Client: What does the starting design look like, and how does it sit?

Consultant: It is an antibody Fv against mini-ribonuclease 3 from a Clostridiales bacterium. Every structure and outcome here is computed, with no experiment behind it.

Client: These are the sequences, numbered sequentially along each chain.

Target: MNKTISKAEARNYSALQLAFIGDAVYNLVMRLHSLQEGKGLRAMHMRTTGRVNAVAQSKALKTLEGLLDEEELDIVRRGRNAHPRHQAPRSATTAQYCASTGFEALIGYHYLTGQTDRLRELFTYLQTHTGE

Starting design: VH: QVQLVQSGAEVKKPGSSVKVSCRASGGTFNTPLVSWVRQAPGQGLEWMGGIFLLREVAHYAQKFQGRVTITADASTSTAYMELSSLRSEDTAVYYCARPPEVDGNLFFDLNIALAYWGQGTLVTVSS VL: AIRMTQSPSSVSASVGDRVTITCRASQSIGRYLAWYQQKPGKAPKLLIYSASSLQSGVPSRFSGSGSGTDFTLTISSLQPEDFATYYCQQDRILPFTFGPGTKVDIK

Computed backbone of the complex, before any changes:
């Protein structure tokens, strides 16, 4: 069964380790949403990829920016600053890539510490603010 | 089941303000969003705004922007809606409503359909 | 804001009839569409969420379908207690919006 860790234990992980977990969590959520929307596996794959890439995650973080408290902003900052060198993917600026790591670290932090009500609030906020 | 209990009917003069309360009985205020919906006599439902409870971030329909303030108090499990500069066309029944509670393990369930409704508060604006 | 429309605005039907109400959104809302029933003097009651999911305690004669911009509420066999006004609502993008309502009268 899923055992959560304390906030102190979570902060002992590197921001990249938090983002590693956050990447998996966010991918799962986006895949579950696309299953409800998509018809075929190709469409599901394309929709998921478009939502979890660094550009999309950077935009998601910007949408959340005003909603985050100081604790959350600290986790995001640690993720933005985690890369030892600037290694952005071709399709993203360095700032977008670093922001995506901050976004994933935030998700990983909340998941590992059992802050699932907060995750639901953040994902609800993102969904309702996509501007379509 | 959680029940939403609203404050009583009010009669107001044009230009004044009204503040309607909505208290969740029998538990915690465990929902990401509380909405306020009004209905003028013989008219349809109109979403006024809502509040994300954990950080108390409110959003409003454009029609009410600048006149409505939605707040919440977690310690009393109560949400509030204040409408200012009242006009006769603001005569309506005002409802609070919220999504169902969900298990924390279902954090990915984004169903925010309004499963619970208060009894409604009639606000009458007349000179 | 996303504009919601409903058709028809009203309908008169007999007990046992199949009644279909449509709802259209001005832009895609995926499956984020709810249906509510409201009887005079009462608060609305949630019937359908996420376009097609039946709310607990709602009779199985109610069903919802659609995605994107076009949605349908169906009552397979109208009962006397089903006379009411029915509203659709999108909950995809803030600010949320209701349709204008469809009044169902029993003959």
């Amino acid at each position: 069964m899923n055992k959560t860790i304390s906030k102190a234990e979570a902060r002992n992980y590197s921001a990249l380790q938090l983002a590693f977990i956050g990447d998996a969590v966010y991918n799962l959520v986006m895949r579950l949403h696309s299953l409800q929307e998509g018809k075929g596996l190709r469409a599901m794959h394309m929709r998921t990829t478009g939502r979890v890439n660094a550009v999309a995650q950077s935009k998601a973080l910007k949408t959340l920016e005003g909603l985050l408290d100081e604790e959350e902003l600290d986790i995001v900052r640690r993720g933005r600053n985690a890369h030892p060198r600037h290694q952005a993917p071709r399709s993203a600026t360095t700032a977008q890539y670093c922001a995506s790591t901050g976004f994933e670290a935030l998700i990983g932090y909340h998941y590992l510490t059992g802050q699932t009500d907060r995750l639901r609030e953040l994902f609800t906020y993102l969904q309702t603010h996509t501007g379509e | 089941q959680v029940q939403l209990v609203q404050s009583g009917a009010e009669v107001k003069k044009p230009g004044s303000s009204v503040k309607v309360s909505c208290r969740a009985s029998g538990g915690t205020f465990n929902t990401p969003l509380v909405s306020w919906v009004r209905q003028a006599p013989g008219q349809g439902l109109e979403w006024m705004g809502g509040i994300f409870l954990l950080r108390e971030v409110a959003h409003y329909a454009q029609k009410f922007q600048g006149r409505v303030t939605i707040t919440a108090d977690a310690s009393t499990s109560t949400a509030y809606m204040e409408l200012s500069s009242l006009r006769s066309e603001d005569t309506a029944v005002y409802y609070c409503a919220r999504p169902p509670e969900v298990d924390g393990n279902l954090f990915f369930d984004l169903n925010i359909a309004l499963a619970y409704w208060g009894q409604g508060t009639l606000v009458t604006v007349s000179s | 804001a996303i504009r919601m429309t409903q058709s028809p605005s009203s309908v008169s039907a007999s007990v046992g009839d199949r009644v279909t109400i449509t709802c259209r959104a001005s832009q895609s809302i995926g499956r984020y569409l709810a249906w509510y029933q409201q009887k005079p003097g009462k608060a609305p009651k949630l019937l359908i969420y996420s376009a097609s999911s039946l709310q607990s305690g709602v009779p199985s004669r109610f069903s919802g379908s659609g995605s994107g911009t076009d949605f349908t509420l169906t009552i397979s066999s109208l009962q006397p207690e089903d006379f009411a006004t029915y509203y659709c609502q999108q909950d995809r993008i803030l600010p949320f919006t209701f349709g204008p309502g469809t009044k169902v009268d029993i003959k």

Consultant: Heavy-chain CDR-H3 lies against the target's helices, with Phe107 among target Val25, Val29, Tyr111, Thr116, Leu119 and Phe123. CDR-H2 covers target Asp117, Arg118, Glu121, Thr124 and Tyr125, while the light chain meets target Gln127 to His129. This is our first template.

Client: How does heavy-chain Phe52Tyr/Leu53Thr/Arg55Tyr alter the interaction?

Consultant: It is predicted to be greatly diminished. In the template, heavy-chain Phe52 rests on target Glu121, Thr124 and Tyr125, and heavy-chain Arg55 forms salt bridges with target Asp69 and Glu72. The variant has no reliable pose, so the cause is unclear.

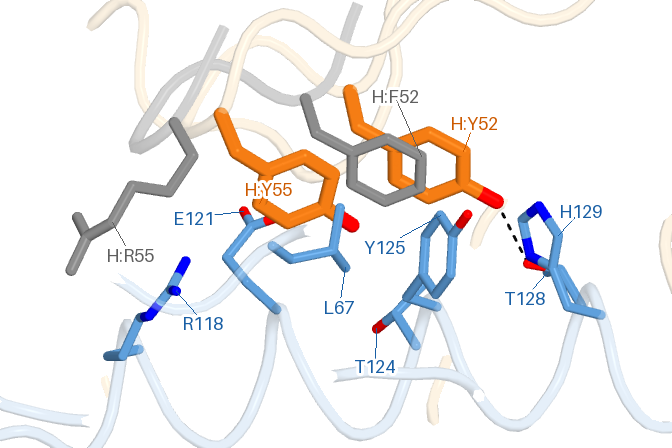
Heavy-chain Arg55Tyr and Phe52Tyr near target Arg118, Glu121 and Tyr125, with old side chains gray, new ones orange and target residues blue. Each close-up shows one of several predicted models, with close polar atoms joined by dashes; the discussion ignores those that don't recur across predictions.

Client: If we introduce heavy-chain Arg55Asp/Pro100Glu, should the binder improve?

Consultant: No, expect a steep decline, again without a dependable pose. Aspartate would face the acidic target Asp69 and Glu72, so repulsion is plausible, though the other mutation may contribute.

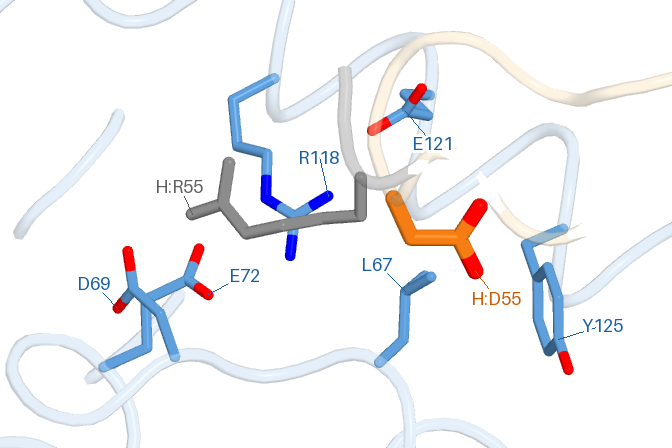
Heavy-chain Arg55Asp, overlaid on the template's pose, near target Asp69 and Glu72.

Client: Would heavy-chain Val102Gln with light-chain Ile93Thr help engage the target?

Consultant: No, it is predicted to hinder engagement. Heavy-chain Gln102 still touches target Arg120, and light-chain position 93 stays peripheral. However, heavy-chain Pro32, Phe52 and Phe107 each lose a contact, suggesting that these more polar replacements loosen the fit indirectly.

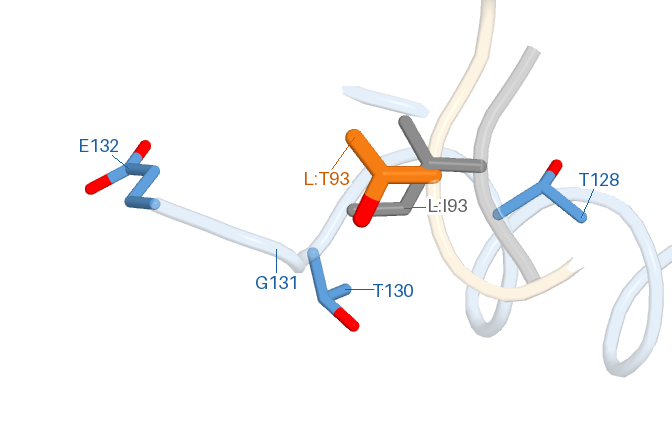
Light-chain Ile93Thr near target Thr128 and Gly131.

Client: Would heavy-chain Arg55Lys with light-chain Arg92Leu/Leu94Gln disrupt binding?

Consultant: Yes, severe disruption is predicted, and no convincing pose emerges. Three contacting residues change together: the heavy-chain arginine bridging target Asp69 and Glu72, and the light-chain pair holding target Gln127 and Thr128. None can be singled out.

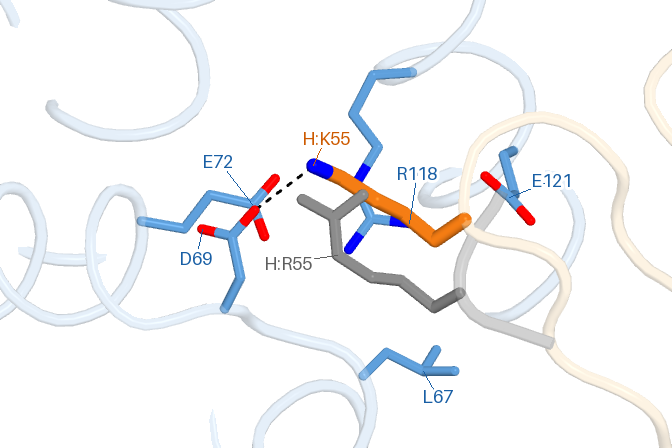
Heavy-chain Arg55Lys near target Asp69 and Glu72.

Client: What does heavy-chain Pro100Arg/Gly104Pro with light-chain Tyr32Ser do to the interaction?

Consultant: It is predicted to enhance it, and this becomes the template. Heavy-chain Pro104 keeps the backbone hydrogen bond to target Thr116 and may stiffen CDR-H3, while heavy-chain Arg100 only grazes target Arg120. Light-chain Ser32 gives up tyrosine's hydrogen bond to target Gln127, and light-chain Arg92 shifts its own from that residue's backbone to target Gly131. The credit cannot be divided.

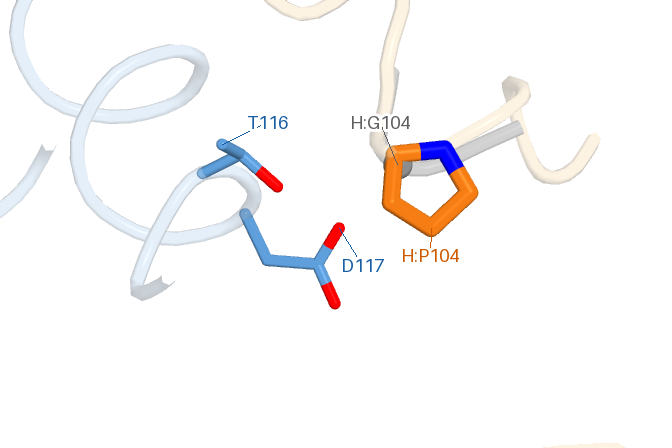
Heavy-chain Gly104Pro near target Thr116 and Asp117.

Client: Should we expect improvement from heavy-chain Phe52Tyr/Phe108Tyr with light-chain Ile93Val?

Consultant: No, expect no meaningful change, so the template stays. Heavy-chain Tyr52 gains a hydrogen bond to target Thr128 but leaves Thr124, and heavy-chain Tyr108 keeps phenylalanine's contacts. The smaller light-chain Val93 loosens against target Gly131. Gains and losses may cancel.

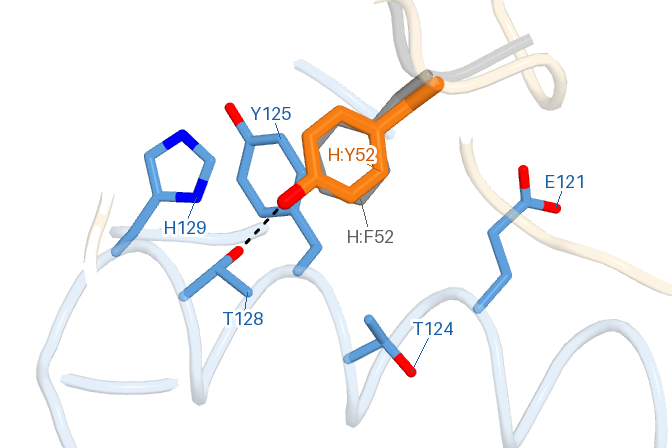
Heavy-chain Phe52Tyr near target Thr124, Tyr125 and Thr128.

Client: Would you expect heavy-chain Thr31Val/Phe108Tyr to help?

Consultant: Yes, it should help in the prediction, and both mutations carry forward. Heavy-chain position 31 has no stable contact either way. Either ring at heavy-chain 108 lies on target Val29 and Leu32, with a backbone hydrogen bond to target His33. Heavy-chain Pro32 newly reaches target Thr124, but the contacts explain little else.

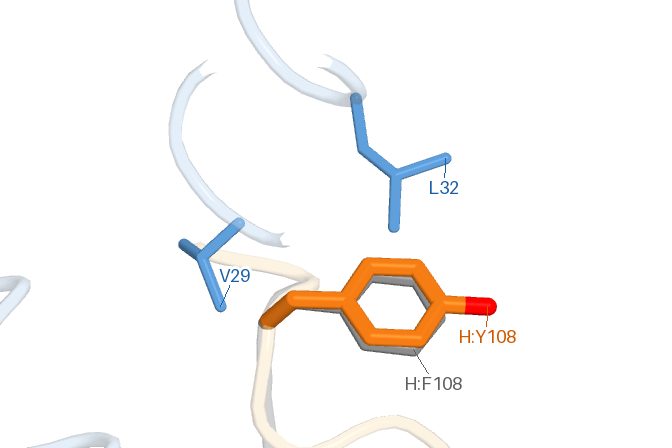
Heavy-chain Phe108Tyr near target Val29 and Leu32.

Client: Is heavy-chain Leu106Gln/Ile112Val with light-chain Ser32Tyr disruptive?

Consultant: No, predicted binding looks undisturbed, and the template stands. Light-chain Tyr32 recovers its hydrogen bond to target Gln127, while light-chain Arg92 loses its bond to target Gly131. The shorter heavy-chain Val112 only brushes target Thr124, and heavy-chain position 106 had little contact to lose.

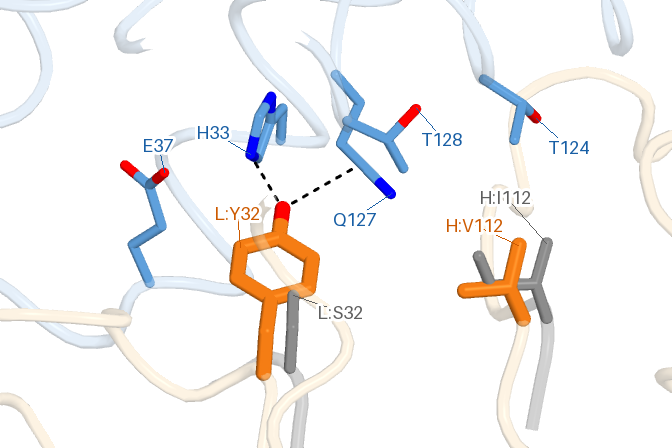
Light-chain Ser32Tyr and heavy-chain Ile112Val near target Thr124 and Gln127.

Client: How does heavy-chain Pro104Gly/Tyr108Phe with light-chain Arg92Lys affect the interaction?

Consultant: It is predicted to be diminished. In the current template, light-chain Arg92 forms a salt bridge with target Glu37 and a hydrogen bond to the target Gly131 backbone. Lysine makes neither. The heavy-chain reversions cost no direct contacts, although glycine may make the loop floppier.

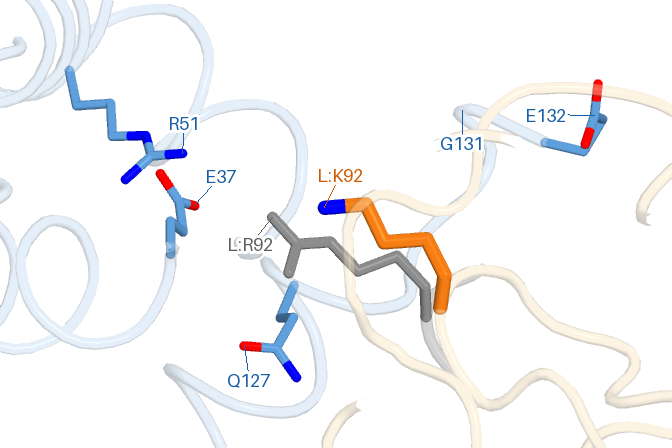
Light-chain Arg92Lys near target Glu37, Arg51 and Gly131.

Client: If we introduce heavy-chain Pro32Leu with light-chain Arg92Lys, is improvement likely?

Consultant: No, expect a decline. Heavy-chain Leu32 loses proline's contact with target Arg120. Lysine again misses target Glu37, while sitting near the positive target Arg47 and Arg51. Arginine's longer reach and branched tip probably matter, though neither variant isolates the change.

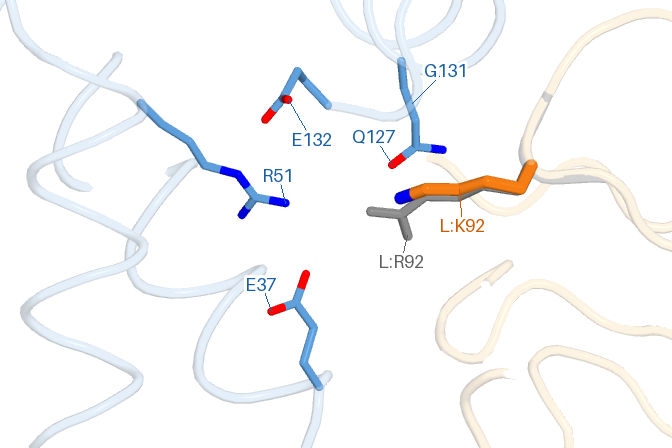
Light-chain Arg92Lys beside target Glu37, Arg51 and Gln127.

Client: Would heavy-chain Val34Leu/Leu53Thr/Asp103Pro help engagement?

Consultant: Yes, it is predicted to help, giving a new template. Heavy-chain positions 34 and 103 make no lasting target contact, and Thr53 gives up leucine's backbone hydrogen bond to target Glu121. Heavy-chain Arg55 now makes such a bond and regains its salt bridge to target Asp69. I infer a benefit from loop shape.

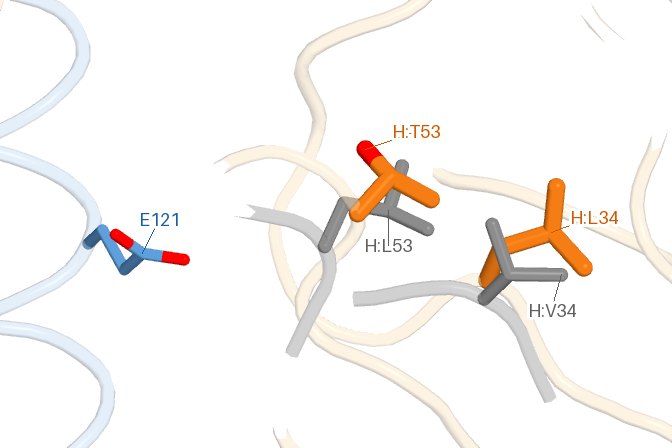
Heavy-chain Leu53Thr and Val34Leu, with target Glu121.

Client: Would heavy-chain Phe52Trp/Arg55Lys with light-chain Arg92Ser disrupt binding?

Consultant: Yes, it is predicted to suffer badly, leaving no trustworthy pose. Both salt-bridging arginines are replaced, and tryptophan may crowd the spot beside target Thr124 and Tyr125. Any of these could be responsible.

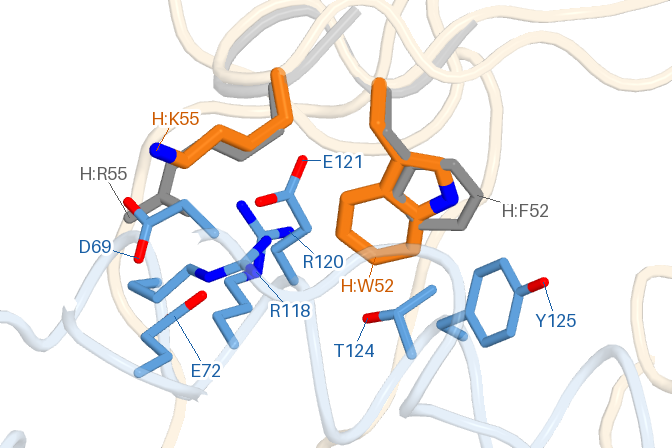
Heavy-chain Arg55Lys and Phe52Trp, overlaid on the template's pose, near target Asp69, Glu72 and Tyr125.

Client: How does heavy-chain Arg55Gln/Val57Ser change the interaction?

Consultant: The modelled interaction is diminished. Neutral glutamine hydrogen-bonds to target Arg118 and the Leu67 backbone, but forfeits both salt bridges. Heavy-chain Ser57, like valine, hardly meets the target, while nearby heavy-chain His59 loses target His129. The new bonds apparently fail to compensate.

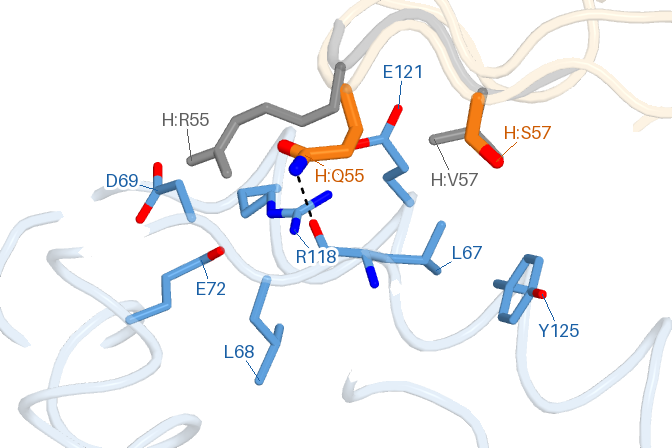
Heavy-chain Arg55Gln and Val57Ser near target Leu67, Asp69, Glu72 and Arg118.

Client: Should heavy-chain Leu34Val/Arg100Pro/Pro104Gly improve the binder?

Consultant: No, expect a large decline. Heavy-chain Arg100 makes a backbone hydrogen bond to target Arg120 in this template, and proline loses it. Heavy-chain positions 34 and 104 contribute little directly, yet heavy-chain Phe107 slips off target Val25. Together, these reversions may undo support for CDR-H3.

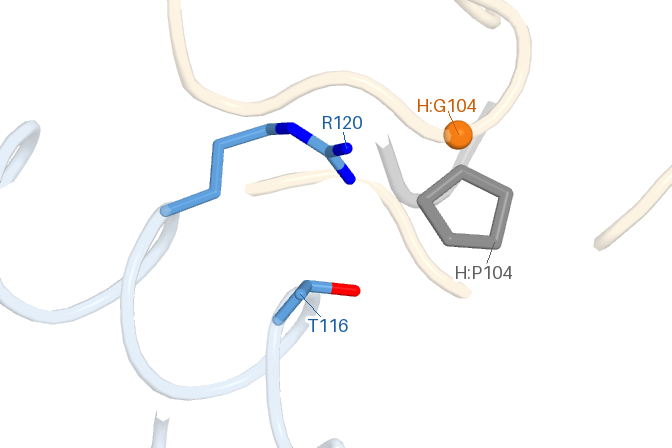
Heavy-chain Pro104Gly near target Thr116 and Arg120.

Client: Do you expect heavy-chain Arg100Leu with light-chain Leu94Phe to help?

Consultant: No, it should hinder predicted engagement. Both positions keep their backbone hydrogen bonds, to target Arg120 and Thr128 respectively, and phenylalanine adds contact with target His129. However, heavy-chain Leu54 leaves target Asp117 and heavy-chain Arg55 leaves target Glu121, so the cost may arise away from the mutations.

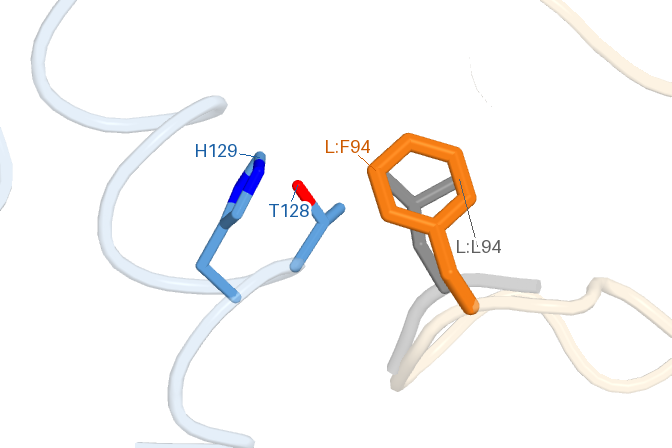
Light-chain Leu94Phe near target Thr128 and His129.

Client: Would heavy-chain Thr53Ser/Arg55Tyr disrupt binding?

Consultant: No, modelled binding looks undisturbed, and the template remains. Tyrosine lies against target Leu67, Glu72, Glu121 and Leu122 and hydrogen-bonds to Glu72, which seems to offset the lost salt bridges. Heavy-chain position 53 stays marginal. Tyrosine's effect may therefore depend on context, given its poor showing in the earlier combination.

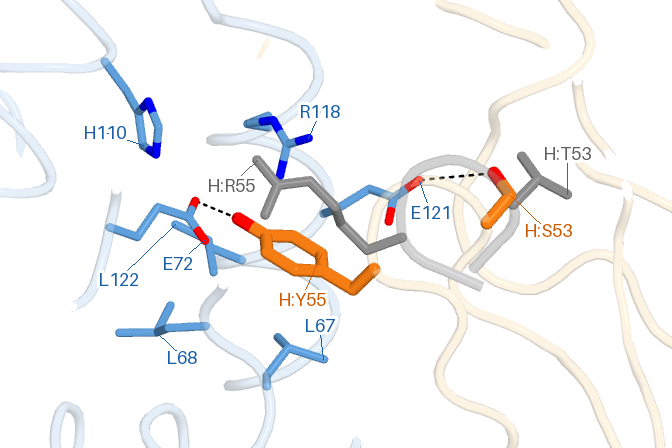
Heavy-chain Arg55Tyr and Thr53Ser near target Leu67, Glu72, Glu121 and Leu122.

Client: What does heavy-chain Thr28Asp/Phe107Gly with light-chain Ile93Leu do to the interaction?

Consultant: It is predicted to weaken it. Glycine vacates the largely hydrophobic patch around target Val25, Val29, Leu119 and Phe123, probably the main loss. Heavy-chain Asp28 also brings negative charge near target Asp117, and light-chain Leu93 merely skims target Gly131.

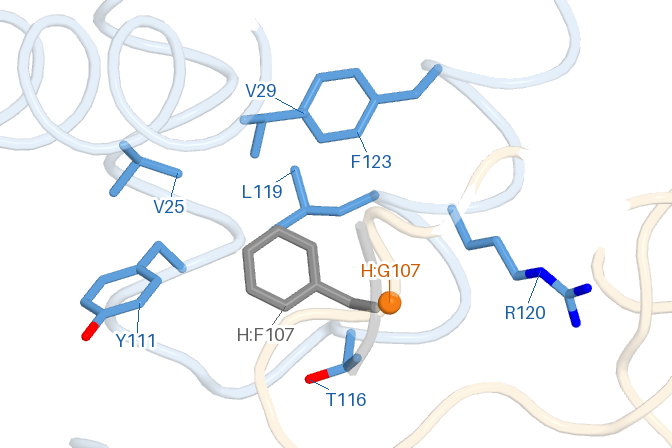
Heavy-chain Phe107Gly near target Val25, Val29, Tyr111, Leu119 and Phe123.

Client: Which design is best overall?

Consultant: The one carrying heavy-chain Thr31Val/Val34Leu/Leu53Thr/Pro100Arg/Asp103Pro/Gly104Pro/Phe108Tyr and light-chain Tyr32Ser. It is predicted to be far better than the start, with a confidently modelled interface.

Final design: VH: QVQLVQSGAEVKKPGSSVKVSCRASGGTFNVPLLSWVRQAPGQGLEWMGGIFTLREVAHYAQKFQGRVTITADASTSTAYMELSSLRSEDTAVYYCARPREVPPNLFYDLNIALAYWGQGTLVTVSS VL: AIRMTQSPSSVSASVGDRVTITCRASQSIGRSLAWYQQKPGKAPKLLIYSASSLQSGVPSRFSGSGSGTDFTLTISSLQPEDFATYYCQQDRILPFTFGPGTKVDIK

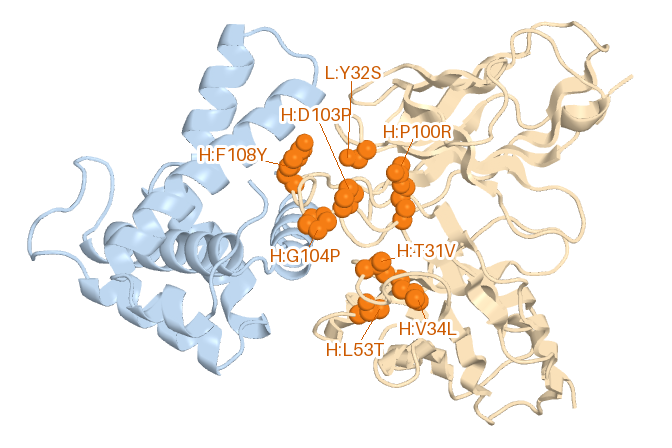
The final complex, with the target pale blue, the binder pale orange and side chains that differ from the start as orange spheres.

Client: What does this target want from a binder?

Consultant: The predictions favor a large hydrophobic side chain at heavy-chain 107, with an aromatic ring at 108 against target Val29 and Leu32. They favor another ring at heavy-chain 52 over target Tyr125, and CDR-H3 backbone hydrogen bonds to target Arg120. Light-chain Leu94 and Phe96 hold target Thr128.

Arginine suits light-chain 92, facing target Glu37, and heavy-chain 55, facing target Asp69 and Glu72, where tyrosine can also serve. Residues with little direct contact, including prolines at heavy-chain 103 and 104, accompany the gains, perhaps by shaping the loops.

Since mutations come in groups, the cautions are inferences: avoid lysine in place of either arginine, aspartate or glutamine at heavy-chain 55, and glycine at heavy-chain 104 or 107.